Changing a nanobody against a MaoC-like domain-containing protein from Nocardiaceae

Target sequence: MTASTTTSTTVASPADLLTYVGKPLGTSRWRHITQPDVDQFAKATGDEQWIHVDVERAKTGPFGGTIAHGYMTLSLVAPLFDDILKVENLGMGVNYGLNKTRFPAPVPVGSRVRLSATVANAEEIKGGVQIVASITIEREGGDKPVCIAEAVLRYYD

Starting nanobody, numbered sequentially rather than by an antibody scheme: QVQLVESGGGLVQAGGSLRLSCAASRSIHPIYGMGWYRQAPGKQRELVADINIKGATNYADSVKGRFTIARDNAKNTAYLQMNSLKPEDTAVYYCNAIRWVDGLQELWGQGTQVTVSS

All structures and outcomes here were computed, and none has been confirmed by experiment.

Candidate 1 was P30R+I98F+E106Y. In the starting binder, I98 in CDR3 rested against target P62, while P30 and E106 had no lasting contact. Predicted affinity decreased sharply, and the binder could not be placed reliably. A rigid phenyl ring may fit poorly against that proline, though the other changes could also be responsible.

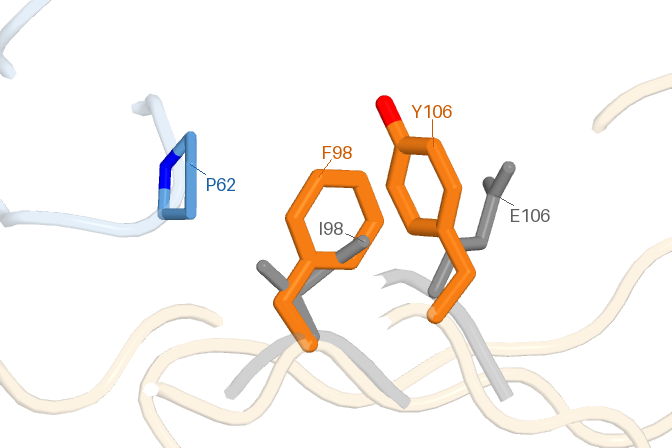
I98F+E106Y near target P62, overlaid on the earlier pose, with old side chains gray, new ones orange and target residues blue. The close-ups each come from a single predicted structure, whose polar contacts are dashed; the text follows the consensus of the predictions, so the two can differ.

Candidate 2, G33R+K54R+N58L, also came from the starting design. G33 in CDR1 grazed target P62; in CDR2, K54 brushed target F63 and G64, and N58 hydrogen-bonded to the target T60 backbone. Predicted affinity decreased steeply, leaving no dependable pose. Leucine cannot make that side-chain bond, and arginine would bring charge against a nonpolar proline.

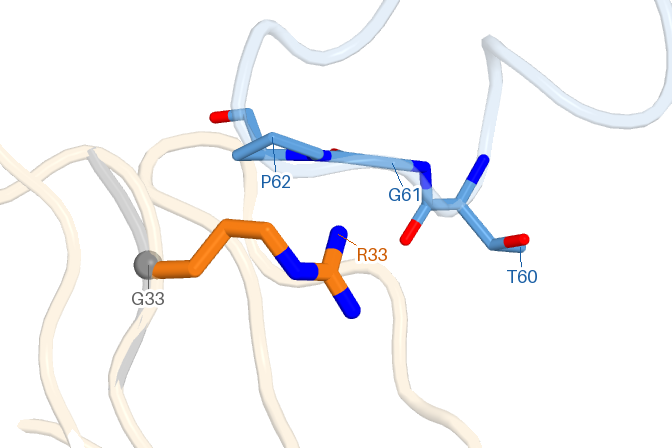
G33R near target T60, G61 and P62, overlaid on the earlier pose.

Candidate 3 was G33W+R99Q+E106Q. Beyond G33's light contact with target P62, none of these residues steadily touched the target. Predicted affinity increased greatly, making this the current lead. W33 lay against target W50, G61 and P62, Q106 skimmed target Q49, and Q99 stayed uninvolved. Binder Y37 gained a hydrogen bond to target R57, and binder N52 traded packing on target P62 for packing and a backbone bond at target T60. Binder Y32 lost target P106. The indole probably filled space that glycine left empty, although it was not tested alone.

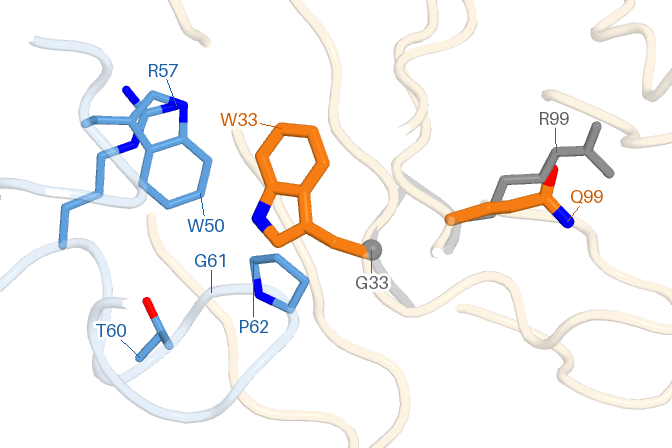
G33W+R99Q near target W50, R57 and T60 to P62, with the old binder overlaid on the new pose.

Candidate 4 tried W33T+N52P+N58I. W33 covered target W50, G61 and P62, N52 bonded to the backbone of target T60 and G61, and N58 now only brushed target T60. A large decrease in predicted affinity followed, with no credible placement. Threonine offers far less surface than tryptophan and proline donates no hydrogen bond, so the grip on this loop probably suffered twice.

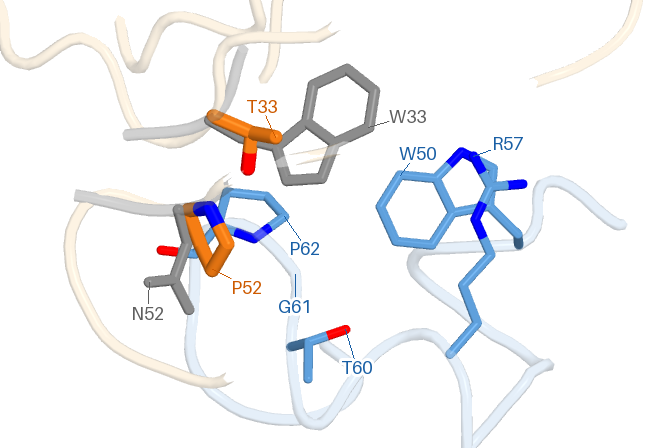
W33T+N52P near target W50, R57 and T60 to P62, overlaid on the earlier pose.

Candidate 5 was P30I+W33Q+A56L. P30 had no steady partner, W33 reached target W50, G61 and P62, and A56 in CDR2 sat against target T60. Predicted affinity decreased. I30 remained idle and L56 still met target T60. Q33 kept target G61 and P62 and bonded to the T60 backbone, but no longer reached W50. Binder N58 gained bonds to target T60, while binder N52 lost its hold there and binder Y37 lost target R57. New polar contacts apparently could not replace the aromatic packing.

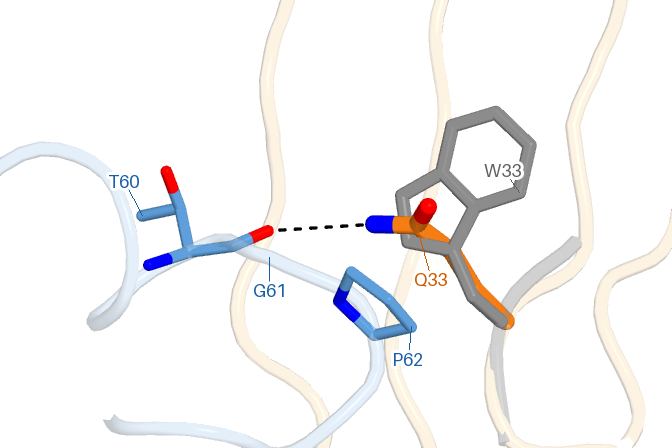
W33Q near target T60, G61 and P62, with the old binder overlaid on the new pose.

Candidate 6, I98S+D102I+L104A, lay entirely in CDR3. I98 touched target P62, L104 touched target I51 and F63, and D102 formed a salt bridge with target R102 and a hydrogen bond to the target F103 backbone. Predicted affinity decreased heavily, and the pose became uncertain. Shrinking the hydrophobic side chains probably uncovered the nonpolar patch, while isoleucine could not supply aspartate's polar contacts.

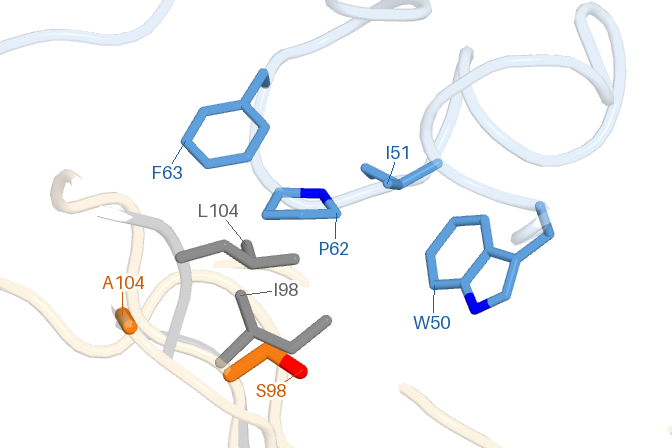
I98S+L104A near target W50, I51, P62 and F63, overlaid on the earlier pose.

Candidate 7 combined Y32W+N52T+D102G. Y32 in CDR1 leaned on target P62 and F63, N52 bonded to target T60 and G61, and D102 paired with target R102. The decrease in predicted affinity was large, and no reliable complex emerged. Threonine may be too short to replace asparagine, and glycine could loosen CDR3, but the causes cannot be separated.

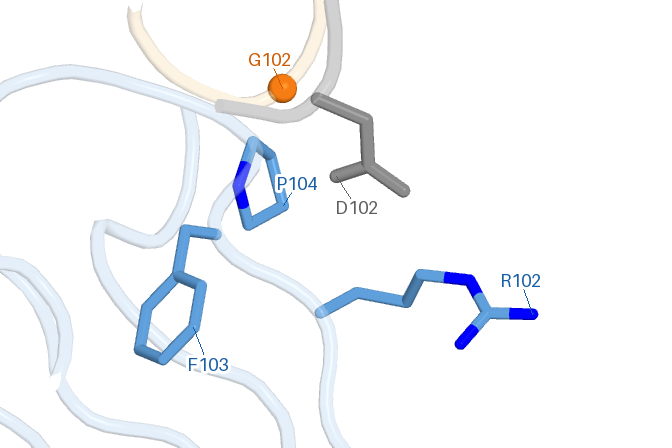
D102G near target R102, F103 and P104, overlaid on the earlier pose.

Candidate 8 was D50Q+W100F+D102M. Binder D50 in CDR2 lightly touched target R57 and T60, and D102 paired with target R102. W100 in CDR3 nestled among target F63, I67 and F103 to P106, hydrogen-bonding to the backbone of F103 and P104. Predicted affinity decreased sharply, without a trustworthy pose. Phenylalanine lacks the indole's size and NH donor, and removing acids near target arginines may have added to the cost.

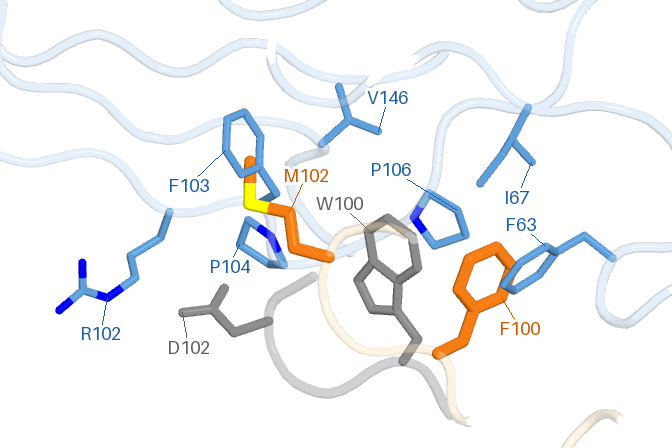
W100F+D102M near target F63, I67, R102 to P104 and P106, overlaid on the earlier pose.

Candidate 9 brought N52S+N58G+L104F. N52 bonded to target T60 and G61, N58 grazed target T60, and L104 lay against target I51 and F63. Predicted affinity decreased by a wide margin, and the binder's position was unresolved. Serine may not reach the target backbone, and phenylalanine may not fit where branched leucine did.

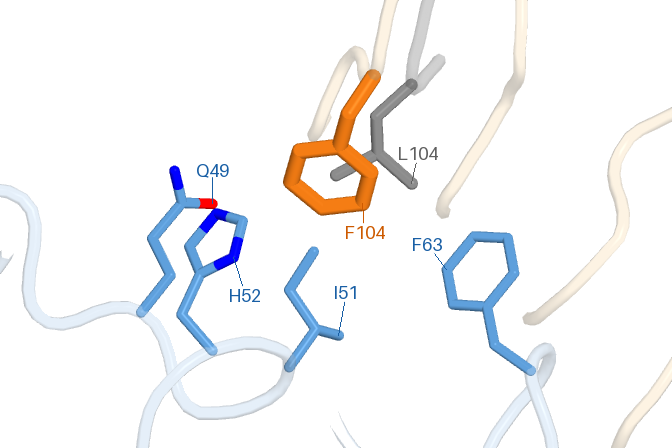
L104F near target Q49, I51, H52 and F63.

Candidate 10 was W33N+A56H+W100S. W33 covered target W50, G61 and P62, A56 met target T60, and W100 occupied the site between target F63 and P106. Predicted affinity decreased drastically, with no convincing pose. Replacing both tryptophans with small polar residues probably removed much of the buried surface.

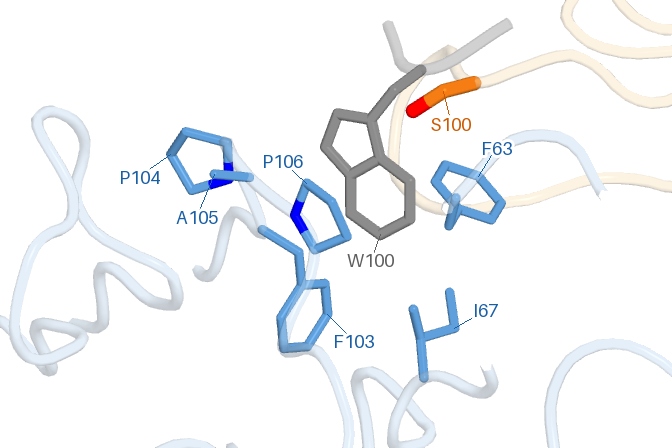
W100S near target F63, I67 and F103 to P106.

Candidate 11 made the changes D50K+G103L+Q106R. Binder D50 sat near target R57, G103 in CDR3 shared a backbone-to-backbone hydrogen bond with target F103, and Q106 skimmed target Q49. The result was a large decrease in predicted affinity and an undefined pose. Lysine could repel target R57, and a side chain on binder residue 103 might obstruct the close backbone approach.

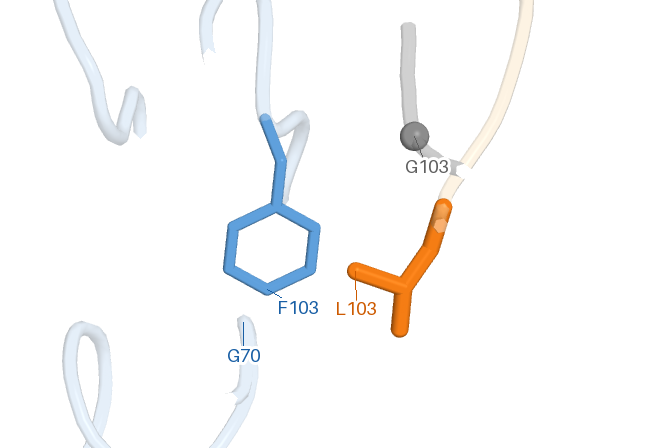
G103L near target G70 and F103, overlaid on the earlier pose.

Candidate 12 was Y32G+W100Y+L104G. All of the original residues touched target F63, with Y32 also reaching target P62, W100 the target F103 to P106 loop, and L104 target I51. Predicted affinity decreased steeply, and no placement was dependable. The glycines likely left target F63 exposed, and tyrosine, though aromatic, puts its donor in a different place from tryptophan.

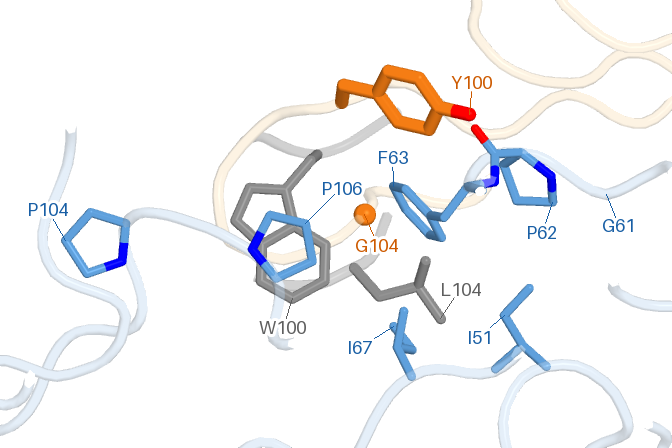
W100Y+L104G near target I51, G61 to F63, I67, P104 and P106, overlaid on the earlier pose.

Candidate 13 tested N58D+D102N+L104F. N58 brushed target T60, D102 paired with target R102, and L104 met target I51 and F63. Predicted affinity decreased greatly, leaving the pose in doubt. The acid and amide swaps preserved shape but altered charge. L104F, shared with candidate 9, is a suspect, though it was never isolated.

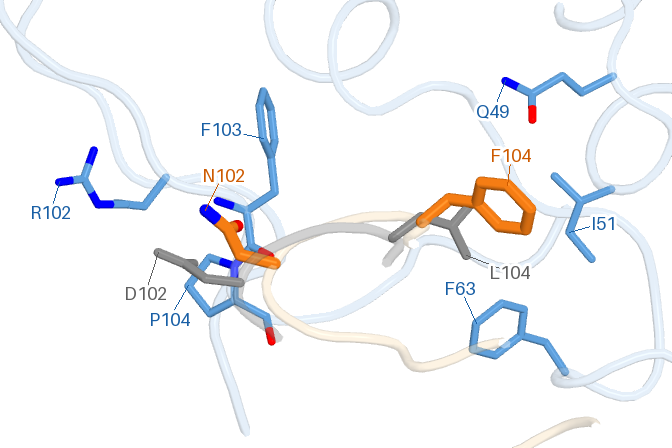
D102N+L104F near target Q49, I51, F63 and R102 to P104, overlaid on the earlier pose.

Candidate 14 was W33N+N52Y+L104M. W33 and N52 held the target T60 to P62 loop, with W33 also on target W50, while L104 touched target I51 and F63. Predicted affinity showed a large decrease, and no clear binding mode remained. Asparagine probably covered too little of tryptophan's site, and tyrosine may have crowded the target backbone.

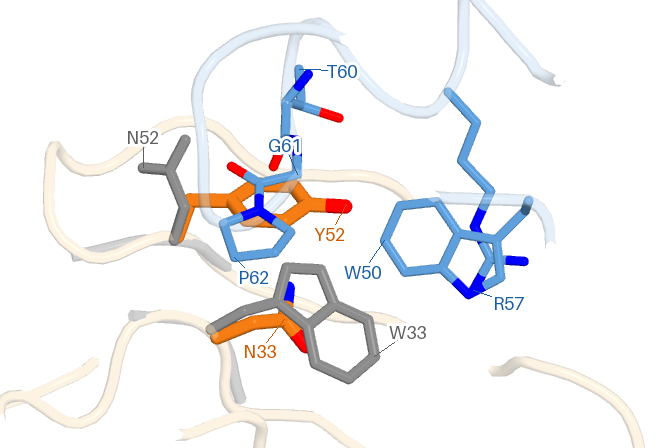
N52Y+W33N near target W50, R57 and T60 to P62, overlaid on the earlier pose.

Candidate 15 was I28T+Y32E+A56D. I28 in CDR1 had no steady contact, Y32 leaned on target P62 and F63, and A56 touched target T60. Predicted affinity increased, and this replaced candidate 3 as the current lead. T28 remained uninvolved, E32 kept only target P62, and D56 stayed against target T60. Binder I98 picked up target F63, and binder N58 bonded to target T60. Meanwhile, binder N52 lost its bond to target G61, and binder D102 lost target R102, suggesting that salt bridge was dispensable. Extra negative charge might suit nearby target R57 and K59, but the contacts do not clearly explain the gain.

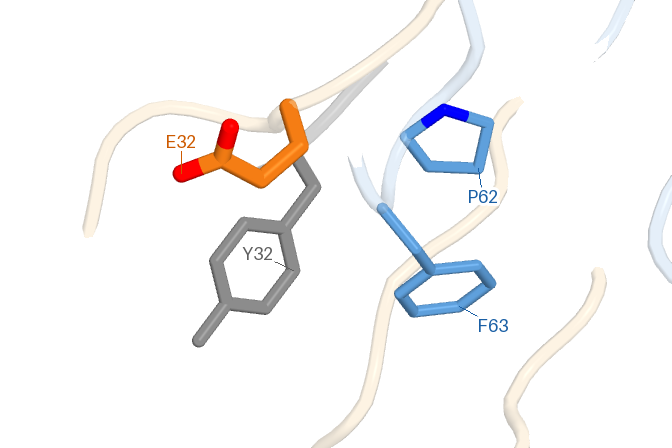
Y32E near target P62 and F63.

Candidate 16 introduced I98F+W100I+D102F. I98 now touched target W50, P62 and F63, W100 still filled its site beside the target F103 to P106 loop, and D102 only grazed target F103 and P104. Predicted affinity decreased severely, with no reliable pose. Isoleucine cannot reproduce the indole's breadth or hydrogen bonding, and I98F may have been too bulky, as suspected in candidate 1.

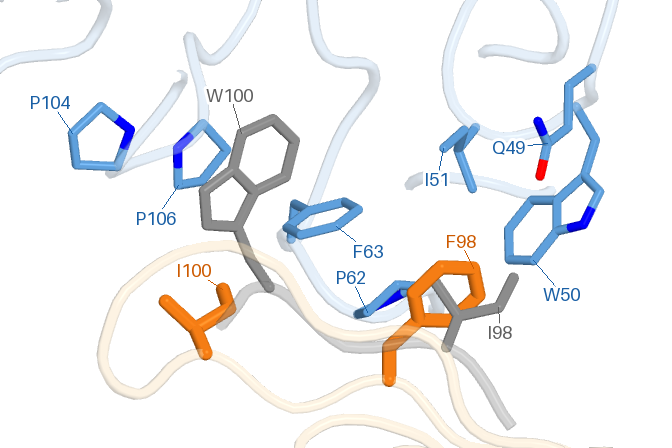
W100I+I98F near target Q49 to I51, P62, F63, P104 and P106.

Candidate 17 was E32Y+W33M+D56G. E32 touched target P62, W33 covered target W50, G61 and P62, and D56 met target T60. Predicted affinity decreased strongly, and the binder shifted. Y32 reached target P62, F63 and P106, while G56 only skimmed target K59 and T60. Binder N52 swapped its backbone bond from target T60 to K59 and G61, and binder N58 gained one to T60. M33 kept target G61 and P62, but both it and binder I98 lost target W50, and binder Y37 lost target R57. The echo of candidate 5 suggests that tryptophan helped seat the binder against the target's helix.

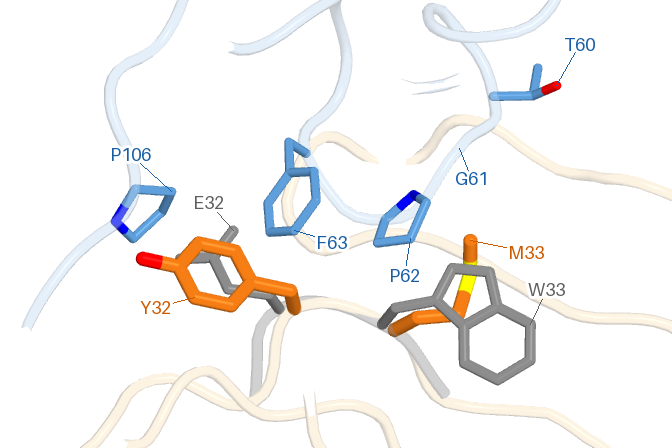
W33M+E32Y near target T60 to F63 and P106, with the old binder overlaid on the new pose.

The best design overall was candidate 15, carrying I28T+Y32E+G33W+A56D+R99Q+E106Q, with a confidently modelled interface and predicted affinity far above the start.

Final sequence: QVQLVESGGGLVQAGGSLRLSCAASRSTHPIEWMGWYRQAPGKQRELVADINIKGDTNYADSVKGRFTIARDNAKNTAYLQMNSLKPEDTAVYYCNAIQWVDGLQQLWGQGTQVTVSS

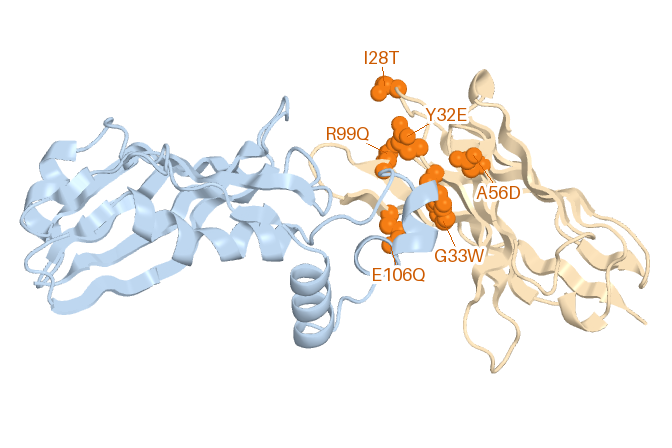
The whole final complex, with the target pale blue, the binder pale orange and side chains that differ from the start as orange spheres.

The predictions favored two binder tryptophans: W33 against target W50, G61 and P62, and W100 among target F63, I67 and F103 to P106, where it also bonded to the backbone. Branched aliphatic side chains at binder I98 and L104 completed the cover over target W50, I51, P62 and F63, and binder G103 allowed backbone pairing with target F103.

Around that core, the favored design used polar residues. Binder N52 and N58 hydrogen-bonded to target T60, with binder D56 alongside. Binder Y37, in the framework, bonded to target R57, binder D50 formed a salt bridge with the same arginine, and binder Q106 bonded to target Q49. Binder position 32 did not need an aromatic ring.

The predictions argued against replacing either tryptophan or N52, shrinking or aromatizing I98 and L104, adding bulk at G103, or placing positive charge near target R57. Because every candidate combined several changes, these preferences remain inferences about individual positions.